Refining a minibinder against a Chloroflexota single-stranded DNA-binding protein

The target, a single-stranded DNA-binding protein from a Chloroflexota bacterium: MAELGVFGVGVATADPELRNVGEKQTAVCTVSLAFNRSYQNKERKWETEPCFLRAQVWGARAERMAELVKKGQPIYVCGYLKQDSWEKDGQKRVSYSITLRDFQLCQKNGKKKSADEPQPANATTAPASAPADNGDDDIPF

The starting binder, a three-helix design of 77 residues: SREAREAWQMVMMLHGWLQREIDAGAPFNYLRALNRLLMRQARRLRELSPELGRRFFRIYRPLRARYRRIAEEARRQ

Co-folded model of the target and the binder:
């Protein structure tokens, strides 16, 4: 049975939290994300509808998220929906979160038009802020 | 294989997302980030199944051409 895929761009609402869990001390990083939807209401006025979801990523990506992502950072995410259930005070509790397969930082638009792109300088590979990737990562196969 | 099929589904979803963002005129820095995400997942797919990787590249070729034209236009501004 296929998992429920989730993808989008969210803005971190707080700095991520890195933890080690379980007997193997596996790294996990948790971040709260806001996904905003803009729509025009019947009066033709623009409104924004937020959707908040917690996301977690495991292993080496968890450590990278903790290093790279700060409150306010827009990130592209892809992953799968996860349901957690537990009991508290005799009541069943349910929450949903995203288990991330991957994420990619979106550079925020900088000051208006400092150069040709909002990125720093024309060093097109931009590896300083991105996870170890260079250039556009085109695969010619 | 189940893992390769799931990787295929992921790259096809991301491919569709990139196409929609291009159609919507999203800023280049957002398209570039999304394309980088797609390429990392495409590499994973290729590692799991070279055949599916080749199939994805054939599908991606037209979208890559659109993306590269947008990248060129962004540099000229």
């Amino acid at each position: 049975m296929a998992e429920l895929g989730v993808f989008g761009v969210g803005v971190a609402t707080a700095d991520p939290e890195l933890r080690n869990v379980g007997e193997k001390q596996t790294a996990v990083c948790t971040v709260s994300l806001a996904f905003n939807r803009s729509y025009q209401n019947k009066e033709r006025k623009w409104e924004t509808e937020p959707c908040f979801l917690r996301a977690q990523v495991w292993g080496a990506r968890a450590e990278r998220m903790a290093e790279l992502v700060k409150k306010g950072q827009p990130i592209y995410v892809c992953g799968y929906l996860k349901q957690d259930s537990w009991e508290k005070d005799g009541q069943k509790r349910v929450s949903y979160s995203i288990t991330l397969r991957d994420f990619q930082l979106c550079q925020k638009n900088g000051k208006k038009k400092s150069a040709d792109e909002p990125q720093p300088a024309n060093a097109t590979t931009a590896p300083a802020s991105a996870p170890a990737d260079n250039g556009d990562d085109d695969i010619p196969f | 294989s189940r893992e390769a099929r799931e990787a295929w589904q992921m790259v096809m979803m991301l491919h569709g997302w990139l196409q929609r963002e291009i159609d919507a005129g999203a800023p280049f820095n957002y398209l570039r980030a999304l394309n980088r995400l797609l390429m990392r997942q495409a590499r994973r797919l290729r590692e799991l199944s070279p055949e599916l990787g080749r199939r994805f590249f054939r599908i991606y070729r037209p979208l890559r051409a659109r993306y590269r034209r947008i990248a060129e236009e962004a540099r000229r501004q």

The binder's first two helices lie across target strands carrying Phe7, Tyr76, Cys78, Asp102 and Gln104, while its third reaches the target's tail, Ile139 to Phe141. Every structure and outcome here is computed, not measured. Each variant makes replacements in the incumbent, the best binder so far, and is compared with it.

Is binding impaired by Asn29→Met, Leu37→Trp and Phe57→Leu? Yes, it is predicted to be, and the start remains the incumbent. The variant cannot be placed reliably. Methionine cannot repeat Asn29's hydrogen bond to the target's Gln107 backbone, and tryptophan may be too large for Leu37's place among target Tyr76, Cys78, Asp102 and Phe103.

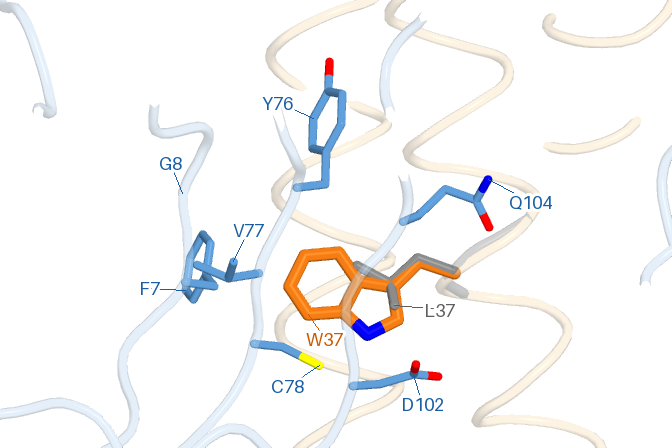
Leu37→Trp laid onto the earlier pose near Tyr76 and Cys78, with the old side chain gray, the new one orange and target residues blue. The close-ups each come from a single predicted structure, whose polar contacts are dashed; only those that persist from model to model count as bonds in the text.

Might Trp17→His and Leu34→Trp make a weaker binder? Not weaker; far stronger, by prediction, and this becomes the incumbent. Trp17 in the first helix covered target Phe7, Gly8, Val9 and Tyr76. As the binder shifts, Trp34 takes over that patch from the second helix, where leucine reached only Tyr76, and His17 stays against Phe7. A broad ring plausibly suits the flat surface over a glycine, and the smaller histidine may make room for it.

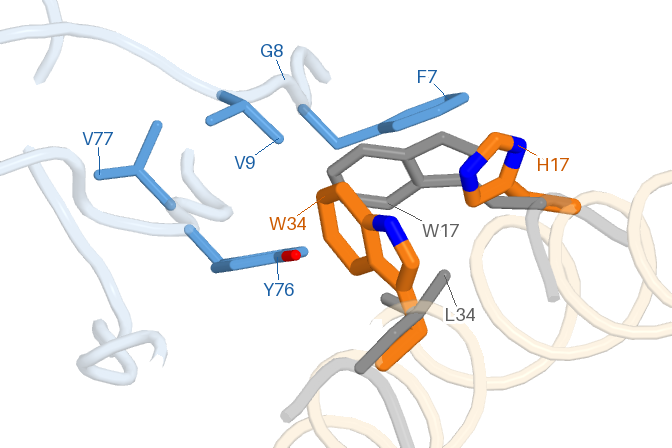
Leu34→Trp and Trp17→His beside target Phe7, Gly8, Val9 and Tyr76.

If we introduce Met10→Ile, Ala33→Ile and Arg36→Ala, should the binder improve? No, expect a steep decline; the incumbent stays. No dependable complex emerges. Branched isoleucines may fit poorly where Met10 lay along target Cys78 to Tyr80 and Ala33 sat against Tyr76. Alanine also cannot keep Arg36's salt bridge to target Asp136.

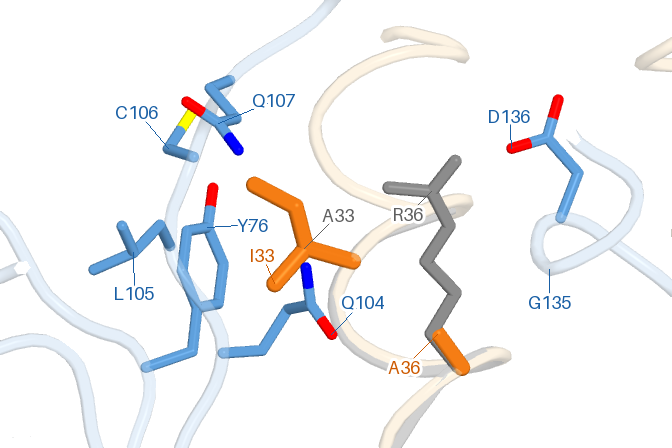
Arg36→Ala and Ala33→Ile laid onto the earlier pose near target Tyr76, Gln104 and Asp136.

Is binding lost with Glu21→Gln, Phe57→Arg and Arg64→Glu? No, the prediction is a gain, and all three are kept. Phe57 lay against the target's last three residues; arginine instead hydrogen-bonds to the backbone of Phe141, whose ring gains binder Met39, Ala42 and Arg43 as neighbours. Position 64 lets go of target Ile139, and position 21 has no lasting contact either way. A better seat for the tail may explain the gain.

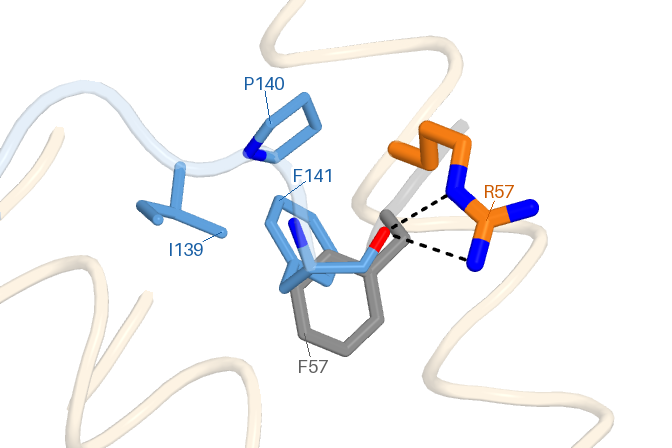
Phe57→Arg beside target Ile139, Pro140 and Phe141.

Is binding impaired by Asn29→Glu, Asn35→Arg and Tyr60→His? No, predicted binding is preserved, and the incumbent stands. Glu29 reaches target Lys108, Arg35 hydrogen-bonds to the Asp137 backbone, and His60 rests on Phe141, where their predecessors made little or no contact. Binder Arg43 and Arg46 lose Phe141, perhaps cancelling any benefit.

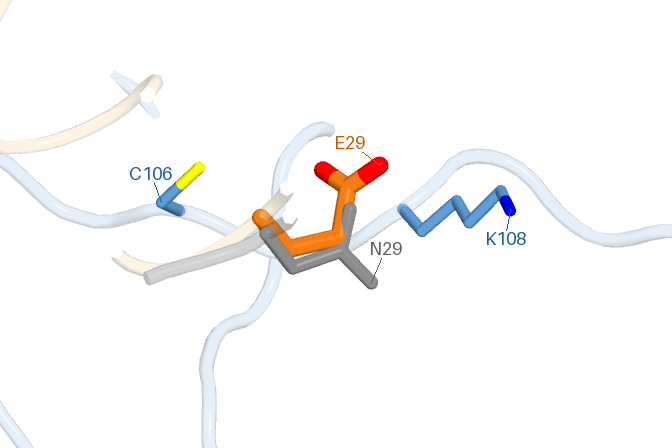
Asn29→Glu near target Cys106 and Lys108.

Would Asn29→Glu, Tyr30→Glu and Arg36→Ala weaken the binder? Not weaken; they are predicted to strengthen it, giving a new incumbent. The binder shifts, Glu29 grazes target Cys106 to Lys108, and Glu30 keeps the tyrosine's contact with Tyr76. Ala36 still meets target Gln104 but gives up Asn134 and Asp137. Less bulk may let the second helix settle, though the contacts offer no clear explanation.

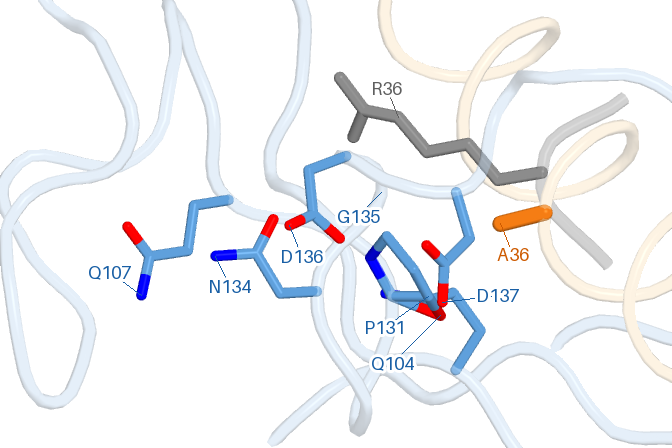
Arg36→Ala near target Gln104, Asn134 and Asp137.

With Trp34→Leu, Arg40→Glu and Gly53→Ala, should we expect improvement? No, expect a large decline, so none is kept. Leu34 holds only Tyr76 of its target patch. Arg40 formed a salt bridge with target Asp102 and hydrogen bonds to Gln104 and the Phe103 backbone; glutamate loses these and probably repels Asp102. Ala53 merely brushes target Phe141.

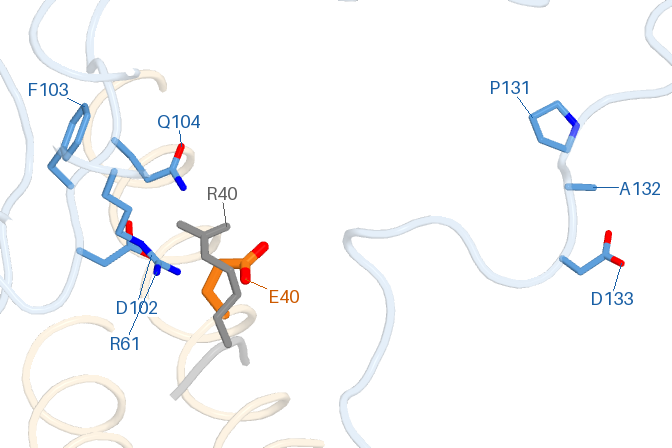
Arg40→Glu near target Arg61, Asp102, Phe103 and Gln104.

Is binding lost with His17→Trp, Ala36→Arg and Glu64→Arg? Yes, modelled binding declines, and these returns to starting residues are dropped. Trp17 and Arg36 touch only what the smaller residues did, target Phe7 and Gln104, while Arg64 regains Ile139. The binder shifts and its Met13 loses target Val6. With Trp34 present, a second tryptophan may simply crowd the patch.

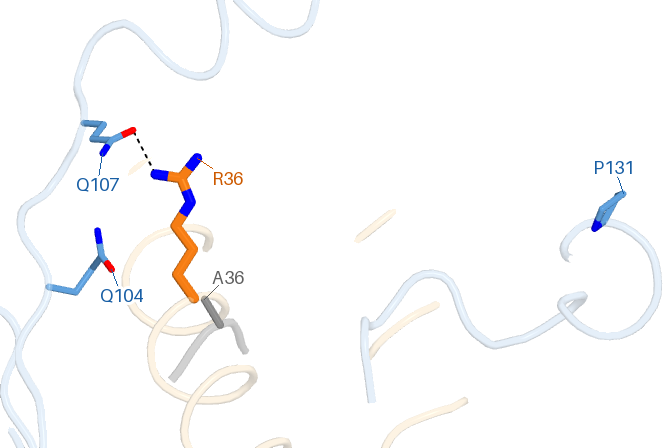
Ala36→Arg near target Gln104 and Gln107.

Is binding impaired by Ala33→Tyr, Gln41→Trp and Phe56→Leu? Yes, severely in the prediction; the incumbent holds. The variant finds no trustworthy position. Large rings replace an alanine against target Tyr76 and a glutamine hydrogen-bonded to Asp102, so crowding is plausible. Leucine also removes the binder ring that met target Phe141.

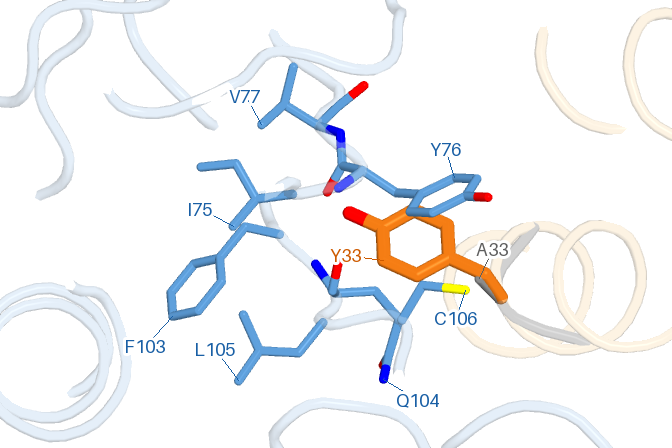
Ala33→Tyr laid onto the earlier pose near target Tyr76, Gln104 and Cys106.

Might Glu30→Leu and Arg40→Tyr make a weaker binder? Yes, a much weaker one is predicted, and it is set aside. Its placement is uncertain. Glu30 rested on target Tyr76, but the likelier loss is Arg40, since tyrosine, like glutamate earlier, cannot offer target Asp102 a positive charge.

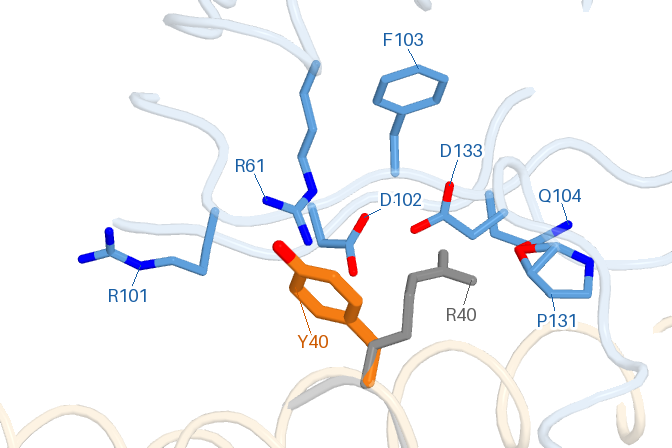
Arg40→Tyr laid onto the earlier pose near target Asp102, Phe103 and Gln104.

If we introduce Trp34→Asn, Arg43→Leu and Phe56→Trp, should the binder improve? No, expect a sharp decline, leaving the incumbent in place. Asn34 hydrogen-bonds to target Tyr76 but abandons Phe7, Gly8 and Val9. At the target's tail, Leu43 meets Pro140 and Trp56 keeps Phe141. Polar bonding seems a poor substitute for the tryptophan's broad cover.

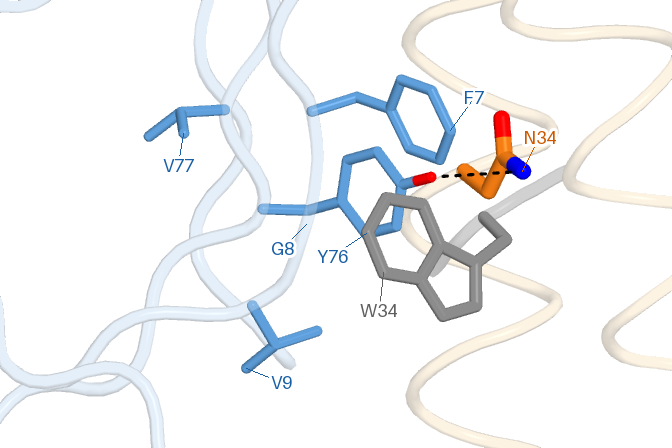
Trp34→Asn beside target Phe7, Gly8, Val9 and Tyr76.

Is binding lost with Leu14→Val, Arg57→Asn and Glu64→Gln? Yes, computed binding falls heavily, and the variant is discarded. Valine hardly reaches target Cys78, which leucine pressed against. Positions 57 and 64 by now only skim target Pro140; Asn57 moves onto Phe141 and Gln64 loses touch. The shorter side chain at 14 may leave a gap.

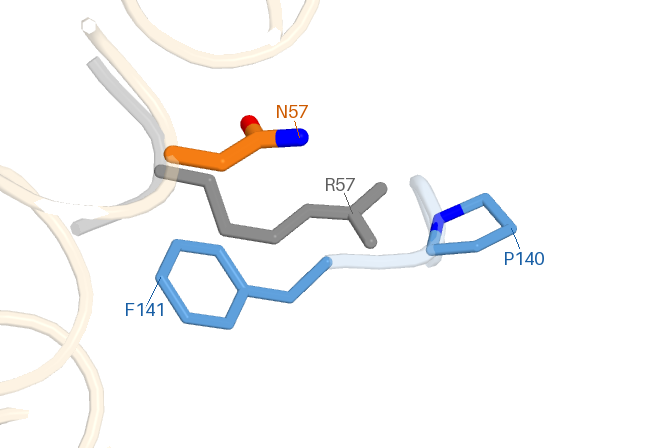
Arg57→Asn beside target Pro140 and Phe141.

Is binding impaired by Met10→His, Met13→Ile and Met39→Phe? Yes, greatly, according to the prediction, so the methionines stay. No convincing arrangement is found. Met10 lay on target Cys78 to Tyr80, Met13 on Gly5 to Phe7, and Met39 on Phe141. Flexible chains may follow these surfaces better than rings or branched ones.

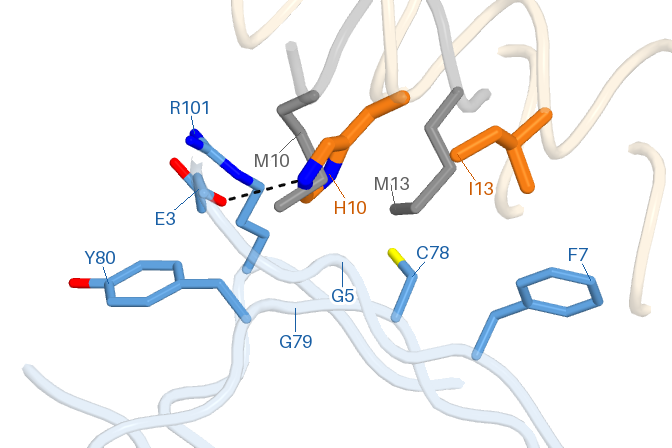
Met10→His and Met13→Ile near target Gly5, Phe7, Cys78 and Tyr80.

Would Gln9→Val and Ala36→Tyr weaken the binder? Yes, predicted binding is far weaker, and neither is kept. Val9 loses a faint contact with target Glu3. Tyr36 adds target Asp136 and Ile139 to Gln104, but the binder shifts, suggesting that bulk here disturbs the fit.

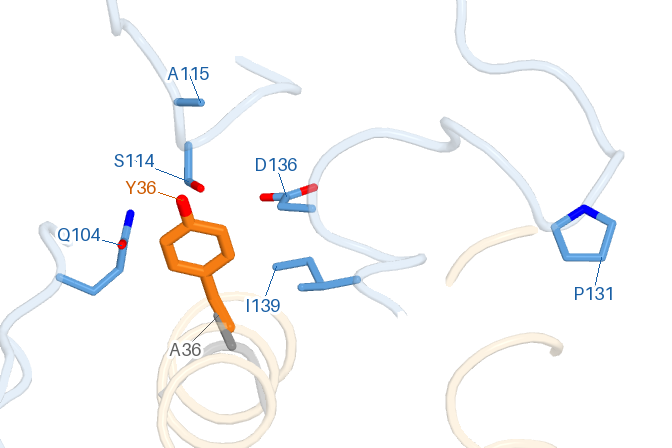
Ala36→Tyr near target Gln104, Asp136 and Ile139.

With Leu14→Ser, Ala36→Arg and Phe56→Ser, should we expect improvement? No, expect a decline; the incumbent remains. Arg36 gains a hydrogen bond to target Gln104, but Ser14 trades Cys78 for Phe7, Ser56 releases Phe141, and binder Trp34 slips off Val9. The lost hydrophobic contact probably outweighs the new bond.

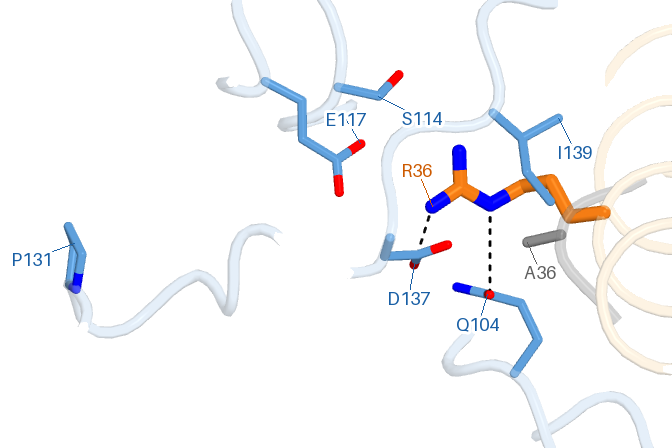
Ala36→Arg near target Gln104 and Ile139.

Is binding lost with Ala36→Asp, Leu37→Phe and Arg57→Met? Yes, it is predicted to drop steeply, and nothing carries forward. Asp36 scarcely meets target Gln104, and Met57 leaves the tail. Phe37 adds target Val77 and Cys78 to leucine's contacts, yet binder Leu14 loses Cys78 and Glu30 loses Tyr76. The ring may wedge its neighbours away.

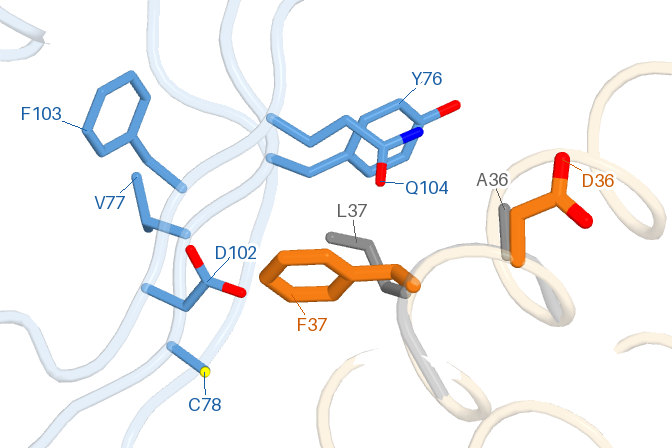
Leu37→Phe and Ala36→Asp near target Tyr76, Cys78 and Gln104, with the old binder laid onto the new pose.

Is binding impaired by Ala33→Leu, Trp34→Phe and Arg68→Pro? Yes, strongly in the model, and the incumbent stays. Leu33 leaves target Tyr76 for Gln104, Cys106 and Gln107, while Phe34 retains only Tyr76, apparently too small to span the patch. Position 68 has no lasting target contact either way, though proline could disrupt the third helix.

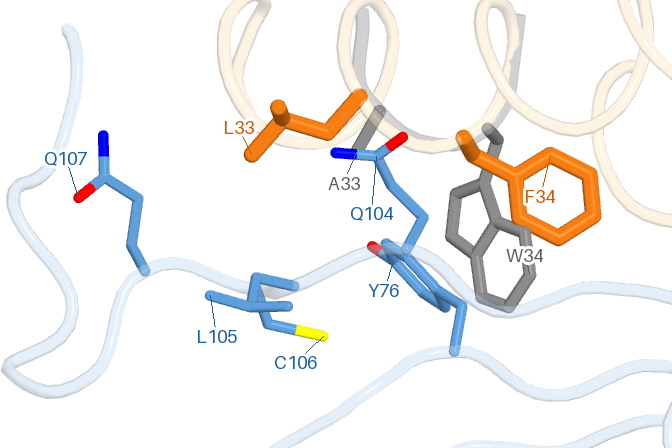
Ala33→Leu and Trp34→Phe near target Tyr76, Gln104 and Cys106, with the old binder laid onto the new pose.

The best design overall carries Trp17→His, Glu21→Gln, Asn29→Glu, Tyr30→Glu, Leu34→Trp, Arg36→Ala, Phe57→Arg and Arg64→Glu. It is predicted to bind far better than the start, with a confidently modelled interface.

Its sequence: SREAREAWQMVMMLHGHLQRQIDAGAPFEELRAWNALLMRQARRLRELSPELGRRFRRIYRPLEARYRRIAEEARRQ

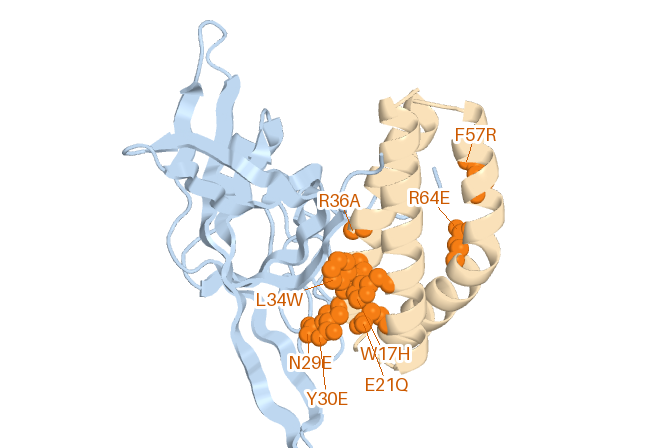
The final complex, with the target pale blue, the binder pale orange and side chains that differ from the start as orange spheres.

What does this target want? Replacements always came in groups, so preferences at single positions are inferences. The predictions favor tryptophan at binder position 34, spanning target Phe7 to Val9 and Tyr76, with the smaller histidine at 17. They favor Arg40 and Gln41 bonding to target Asp102, flexible methionines at 10 and 13 along the strands, and leucines at 14 and 37. Met39 and Phe56 supply hydrophobic partners for target Phe141, and alanine suits 33 and, in the final setting, 36. The predictions argue against shrinking 14 or 34, removing the positive charge at 40, and adding bulk at 33, 36 or 37, even where that bulk touches more of the target.